Nanobody variants against UPF0225 protein GHA_02128

The target was UPF0225 protein GHA_02128: MPLSPHAACPCGRTTAQGLPVAYADCCARFVEHFDTAPAPDAEHLMRSRYSAFVTENAPYLLATWHPSQRPATLDFEAGAKWLGLQVKAFQATGAATAEVEFVARFRVGGRAVRLHERSRFVHEDGRWFYVDGDQF

The starting nanobody, numbered sequentially along its chain, was: QVQLQESGGGLVQAGGSLRLSCAVSGIKSRAAIMYWYRQAPGKQRELVAIIHIDGSTDYADSAKGRFTISRDNTKNTVYLQMDNLKPEDTAVYYCNAARQMVHYWGQGTQVTVSS

Predicted complex (target, then binder):
Amino acid sequence: MPLSPHAACPCGRTTAQGLPVAYADCCARFVEHFDTAPAPDAEHLMRSRYSAFVTENAPYLLATWHPSQRPATLDFEAGAKWLGLQVKAFQATGAATAEVEFVARFRVGGRAVRLHERSRFVHEDGRWFYVDGDQF
Amino acid sequence: QVQLQESGGGLVQAGGSLRLSCAVSGIKSRAAIMYWYRQAPGKQRELVAIIHIDGSTDYADSAKGRFTISRDNTKNTVYLQMDNLKPEDTAVYYCNAARQMVHYWGQGTQVTVSS
């Protein structure tokens, strides 16, 4: 099911006051306007890709994957329930490169799974792309 | 590219044991969360077991106490030891690797448990 534009953004971003940011004011800006509104940095791209995983938006995920590492197909785990995203660190690593370290949590078959990754991103042709990363 | 190849399925009598293998290529099995799933005819695919990157394991209630997931890093292979098999364990068993929230699937191996 698509997200209500008024629902809290899956990526978990909050205002300065700690209130949830609505999807329409957060990741939807990039996910729903891919052709005209590229994510402004790797951190925004990572959050938008998480929201795209939650909503099973394969076109967005593939389009934002650097071609050198893009999987041929995406298969979403049936019954997975996403529990949240925590961005732990974000830093430039060069003029056109950056890293984002995050933890994402989800539940499958009643079991919690923790994904901890330091992801690498590159900026090419006016867009940020996810390349690959190291998992912990 | 990540590739997973299951083997070790077959026909076994109830109460028997089988060991399934999942040969992993394109990544180290330690660098991914590894799963076993199964799908019986006419049913949804269901989780059986997980081995996490840190080596900890989780099991579906139907498998707990009877099945063991493990990993051999020198062979880059993940195993499912299945003991005390029951007819309701009859299914195609799939190995799965999760890397960066993307799942890679094997072709599956048939396990048939006769009463």

All structures and outcomes described here were predicted by a model, and none was measured in an experiment.

The first variant combined the binder replacements Y35→D in CDR1 and Y59→H in CDR2. Predicted affinity fell, so the starting design remained the template, the best design so far. Y35 had grazed target F106 and V113, and Y59 had made a backbone hydrogen bond to target R111. The variant could not be placed reliably on the target, and the effects of the two replacements could not be separated.

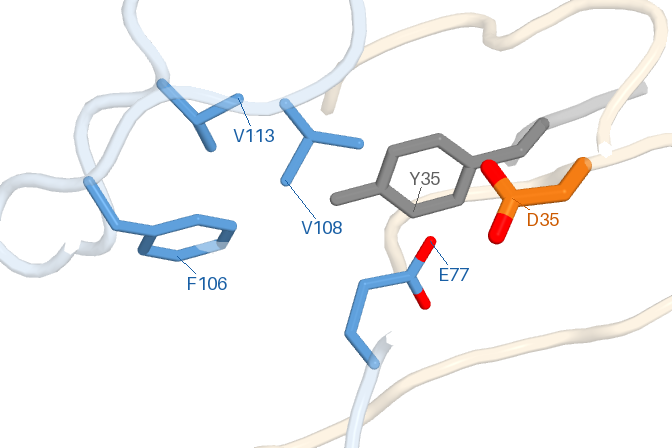
Binder Y35→D, with the old side chain in gray, the new one in orange, and target E77, F106, V108 and V113 in blue. Only one of the repeated predictions is pictured each time, with dashes for its possible hydrogen bonds; a bond that most other predictions lack is treated as absent in the text.

With A31→Q in CDR1, predicted affinity rose, and the variant became the template. Alanine had only brushed target Q135, whereas glutamine lay lightly along G133, D134 and Q135. A longer, polar side chain may suit this stretch near the target's C terminus, although such faint contacts explained little.

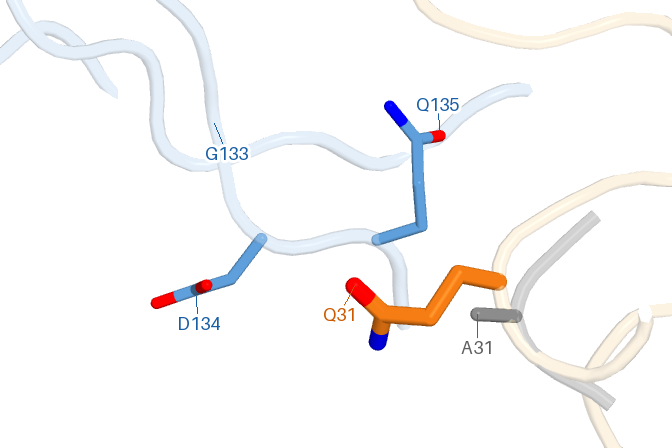
Binder A31→Q beside target G133, D134 and Q135.

The CDR2 replacement H52→K lowered predicted affinity. Histidine had rested against target V113, and the lysine variant had no dependable binding mode. A compact ring probably covers that valine better than a flexible, charged chain does.

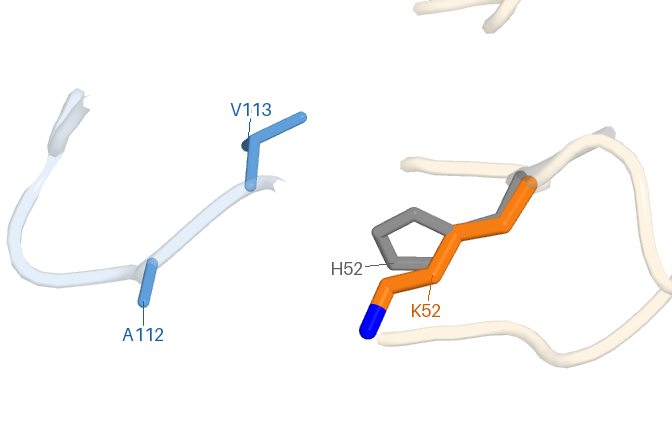
Binder H52→K with target A112 and V113.

R99→K in CDR3 left predicted affinity about the same, and the template was kept. Arginine had hydrogen bonded to the backbone of target G133, while lysine only skimmed G133 and Q135. Elsewhere, gains and losses may have cancelled: binder Q31 acquired a backbone hydrogen bond to target Q135, and binder V102 exchanged its contacts with target F53 and L74 for P71.

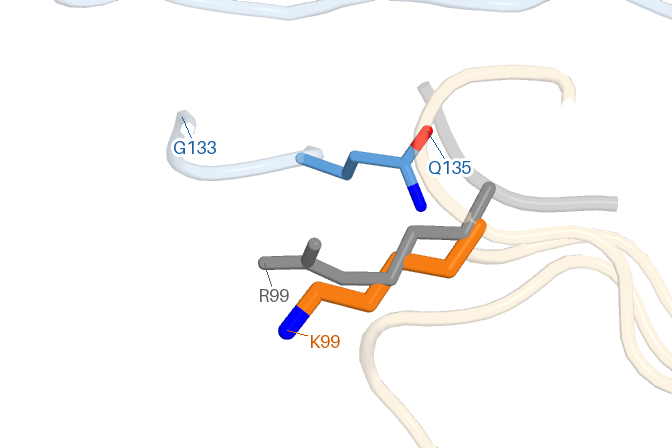
Binder R99→K near target G133 and Q135.

After I33→Y in CDR1, predicted affinity fell steeply. Isoleucine had sat against V113 and L115, nonpolar neighbors on one face of a target strand. The larger tyrosine may not have fitted there, but the variant's position was too uncertain to show a clash.

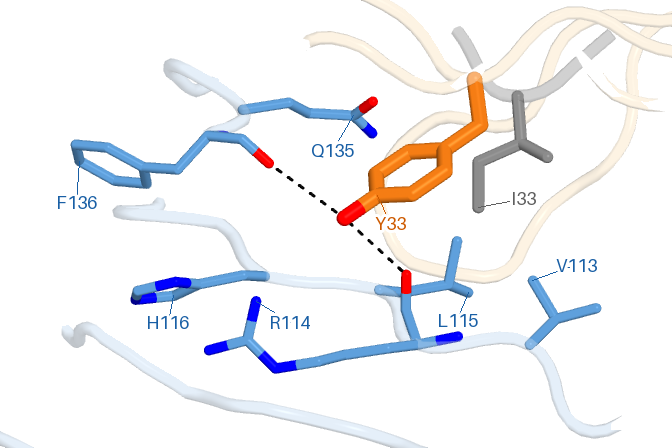
Binder I33→Y with target V113, R114, L115, H116, Q135 and F136.

Y35→H brought a large fall in predicted affinity. Tyrosine had been in loose contact with target F106, V108 and V113, and no convincing complex emerged with histidine. All three target residues are hydrophobic, which suggests that the more polar ring was a poor match for its surroundings.

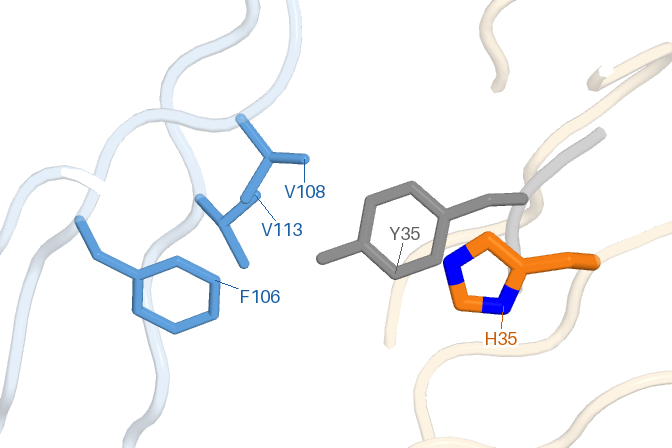
Binder Y35→H facing target F106, V108 and V113.

At the same position, Y35→I made no appreciable difference to predicted affinity and was not retained. Tyrosine's light touch on target F106, V108 and V113 disappeared, isoleucine found no lasting partner, and binder D61 lost its salt bridge to target R111. Tyrosine had apparently contributed little that a smaller nonpolar residue could not match.

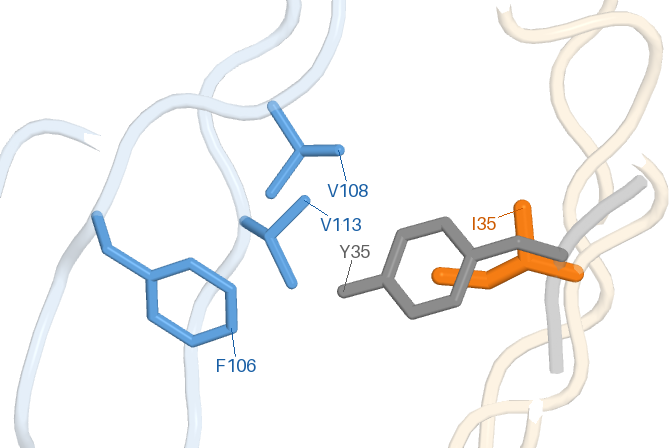
Binder Y35→I with target F106, V108 and V113.

When R99→I and Q100→L were made together in CDR3, predicted affinity fell sharply. R99 had hydrogen bonded to the backbone of target G133, and Q100 had lain against target W65, E117 and Y130, with a hydrogen bond to Y130. Neither new side chain can form such bonds, a plausible cost, but the complex was too poorly defined to confirm this or single out either replacement.

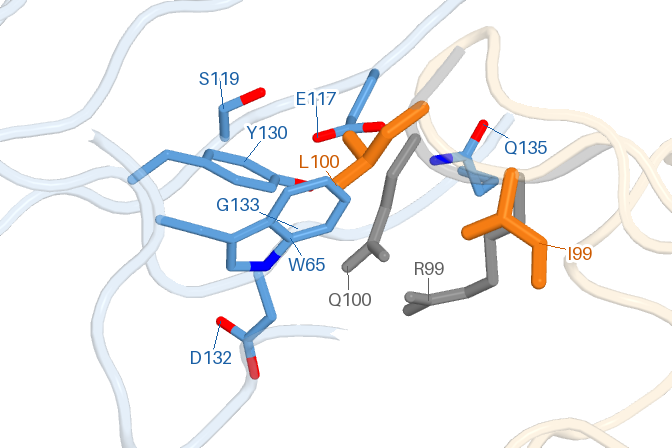
Binder R99→I and Q100→L, laid onto the template's pose, with target W65, E117, Y130, D132 and G133.

Y35→F raised predicted affinity greatly and was carried into the template. Where tyrosine had merely brushed target F106, V108 and V113, phenylalanine packed against F106 and V113, although binder Y37 lost a hydrogen bond to target E77. The two side chains differ only by a hydroxyl group, which is costly to bury without a partner. Its removal probably let the ring settle onto a hydrophobic patch that isoleucine had failed to engage.

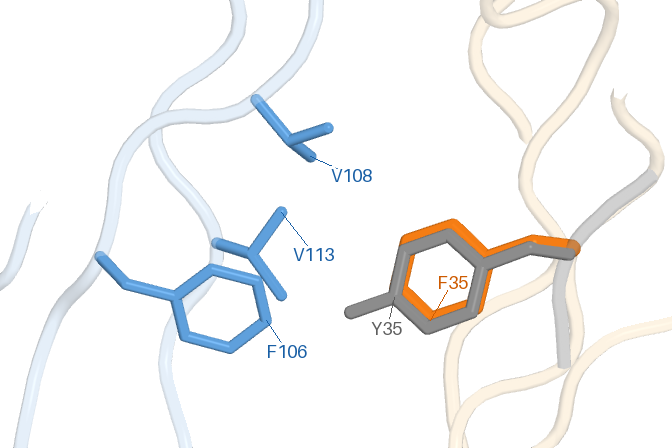
Binder Y35→F alongside target F106, V108 and V113.

With M101→I in CDR3, predicted affinity fell far below that of the template. Methionine had reached among target Y50, F53, W82, F102 and L115, and isoleucine kept the aromatic partners but lost L115. Nearby, binder Q100 left target W65 and binder H103 left target E77, though new backbone hydrogen bonds formed. An unbranched, flexible chain may fit this aromatic pocket in a way that a branched one cannot without disturbing the loop.

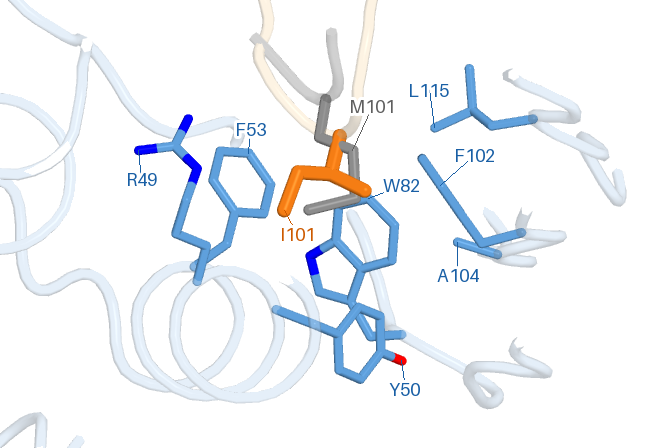
Binder M101→I among target Y50, F53, W82, F102 and L115.

The CDR3 pair A98→I and R99→N produced a rise in predicted affinity, and both entered the template. Alanine had made no consistent contact, whereas I98 pressed against target F106 and L115. R99 had by then been salt bridged to target D132, hydrogen bonded to the G133 backbone and packed against Q135, while N99 only grazed Q135. The added hydrophobic contact may have outweighed these losses, but neither replacement was tested alone.

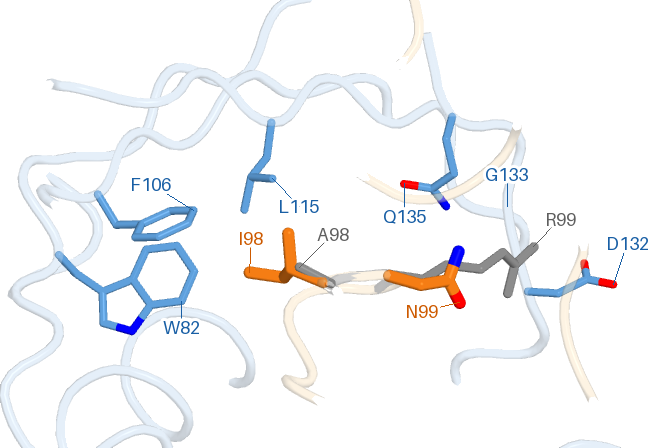
Binder A98→I and R99→N with target W82, F106, L115, D132, G133 and Q135.

Combining I33→R with F35→I in CDR1 sent predicted affinity sharply down. I33 had covered target V113 and L115, and F35 had met target F106. The variant gave no trustworthy arrangement of the two proteins. Bringing a charge to this nonpolar surface and removing a ring from it could each have contributed.

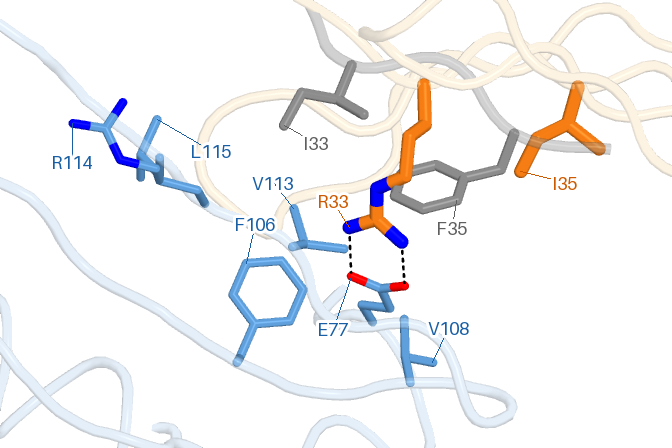
Binder I33→R and F35→I with target E77, F106, V108, V113, R114 and L115.

After I33→Q, predicted affinity held roughly level, and the template stayed as it was. Glutamine kept isoleucine's contact with target V113, gave up L115 and hydrogen bonded to the backbone of R114. Binder D61 regained its salt bridge to target R111, while binder Q31 lost a hydrogen bond to the backbone of target Q135. These exchanges seemed to balance, so position 33 did not have to be strictly hydrophobic.

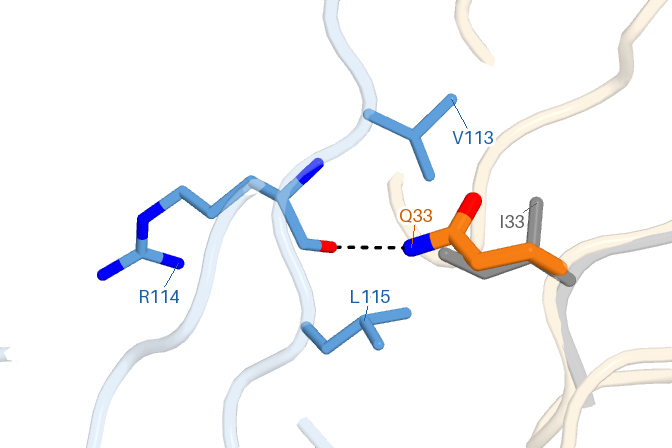
Binder I33→Q beside target V113, R114 and L115.

The next variant carried I33→V in CDR1 and Q100→R in CDR3. Its predicted affinity rose, making it the template. Valine stayed on target V113 but no longer reached L115. Arginine preserved glutamine's packing against target W65 and Y130 and traded the Y130 hydrogen bond for a salt bridge to D132. Further salt bridges joined binder R45 to target E77 and binder D61 to target R111. Arginine's long stem and charged tip plausibly suit aromatic residues bordered by an acid, although valine's share in the gain was unknown.

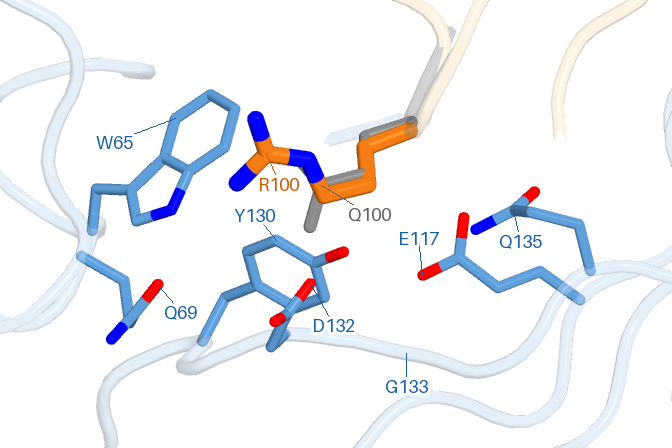
Binder Q100→R with target W65, Q69, E117, Y130 and D132.

F35→T in CDR1, together with V102→Y in CDR3, caused a large fall in predicted affinity. Threonine maintained none of phenylalanine's contact with target F106 and V113. V102 had nestled against target F53, W65 and L74, whereas tyrosine lay against L74 and D75 and hydrogen bonded to the backbone of T73 and D75. The new polar bonds apparently did not repay the hydrophobic packing lost across the two sites.

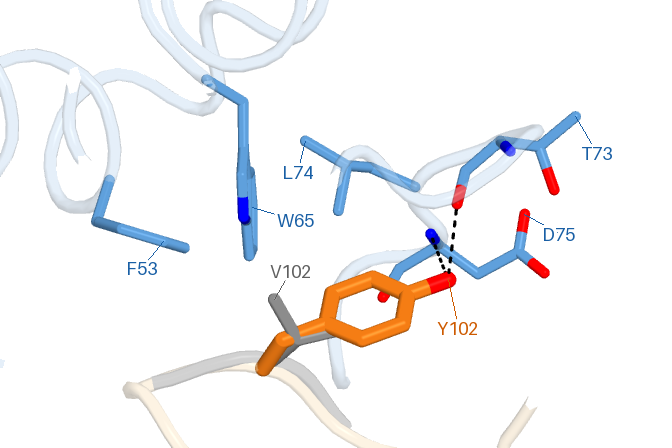
Binder V102→Y with target F53, W65, T73, L74 and D75.

For the variant with F35→M and I98→R, predicted affinity dropped steeply. Methionine only brushed target V108, abandoning the ring's contacts with F106 and V113. R98 kept isoleucine's partners, target F106 and L115, and formed a salt bridge to E77, but binder R45 lost its own bridge to that residue. One ion pair thus took the place of another, perhaps leaving little to offset the missing ring, though either replacement could have been costly.

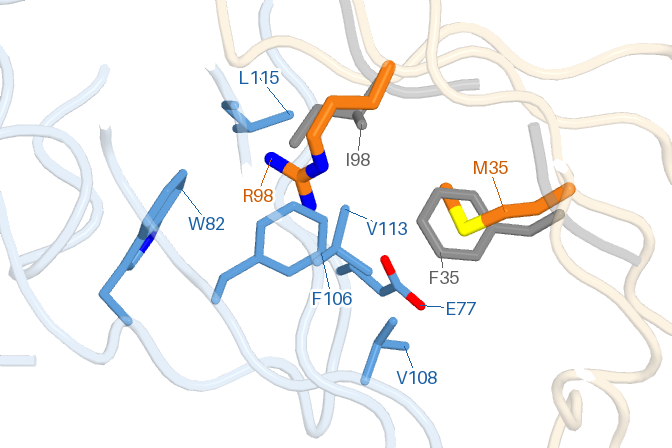
Binder F35→M and I98→R with target E77, W82, F106, V108, V113 and L115.

I50→L in CDR2 was paired with R100→I in CDR3, and predicted affinity fell by a wide margin. Leucine lay against target R111 just as isoleucine had. I100 kept target Y130 but moved from W65 and D132 to E117 and G133, with a backbone hydrogen bond to Q135. Binder Q31 also let go of target Q135, and binder D61 of target R111. Loss of the D132 salt bridge was a likely contributor, although the pairing prevented a firm assignment.

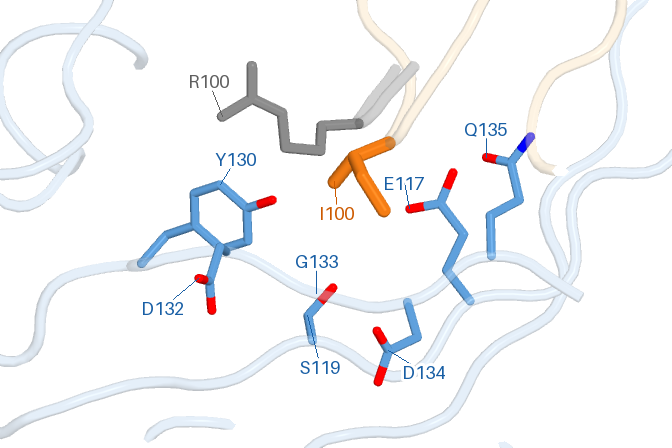
Binder R100→I with target E117, Y130, D132, G133 and Q135.

H52→W in CDR2 led to a fall in predicted affinity. Tryptophan rested on target V113 as histidine had, but binder V33 lost contact with that valine and the salt bridge from binder D61 to target R111 broke. The bulkier ring may have shifted its neighbors, at a cost that new contacts, such as binder H103 against target F106, did not recover.

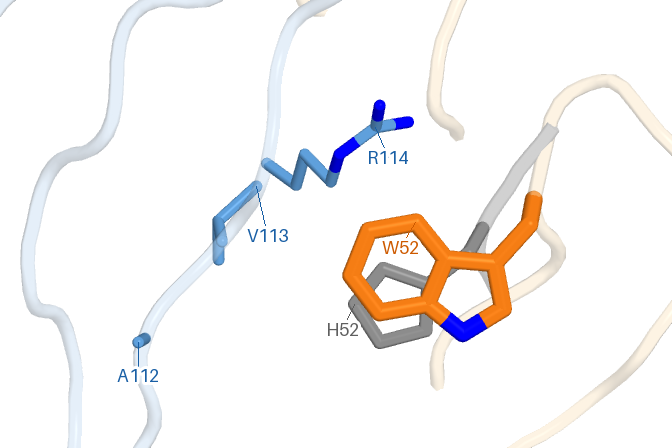
Binder H52→W beside target A112, V113 and R114.

The best design overall carried A31→Q, I33→V, Y35→F, A98→I, R99→N and Q100→R, and its predicted affinity was far above that of the starting nanobody. Its sequence was: QVQLQESGGGLVQAGGSLRLSCAVSGIKSRQAVMFWYRQAPGKQRELVAIIHIDGSTDYADSAKGRFTISRDNTKNTVYLQMDNLKPEDTAVYYCNAINRMVHYWGQGTQVTVSS

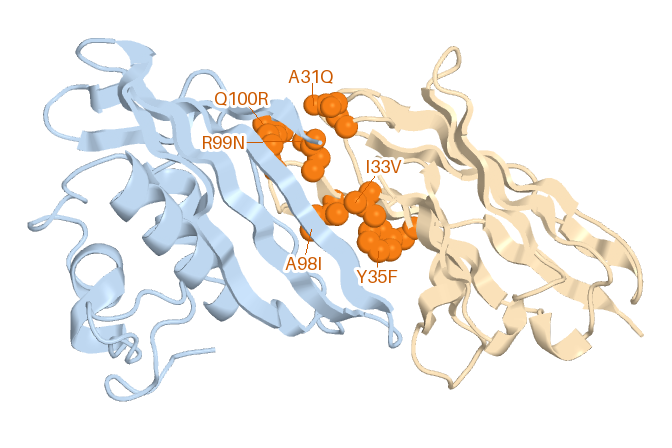
The whole final complex, with the target in pale blue, the binder in pale orange and the side chains that differ from the start as orange spheres.

The predictions favored a binder that covered the target's hydrophobic strand residues F106, V113 and L115 with closely fitting side chains. Phenylalanine at binder position 35 gave the clearest single gain. It was flanked by isoleucine at 98, a modestly sized, uncharged residue at 33, and histidine at 52. In CDR3, the preferred arrangement had methionine at 101 among target Y50, F53, W82 and F102, valine at 102 against target F53, W65 and L74, and arginine at 100 spanning target W65, Y130 and D132. Support for binder V33, I98, R100 and V102 came only from paired replacements.

Polar contacts bordered this core in the confidently modelled final interface: binder Q31 met the backbone of target Q135, and the framework residues R45 and D61 paired with target E77 and R111. The predictions weighed against polar or charged side chains at binder position 35, tyrosine at 33, lysine or tryptophan at 52, and branched isoleucine at 101. With less certainty, because other replacements accompanied them, they also disfavored arginine at 33 or 98, aliphatic residues at 100, and tyrosine at 102.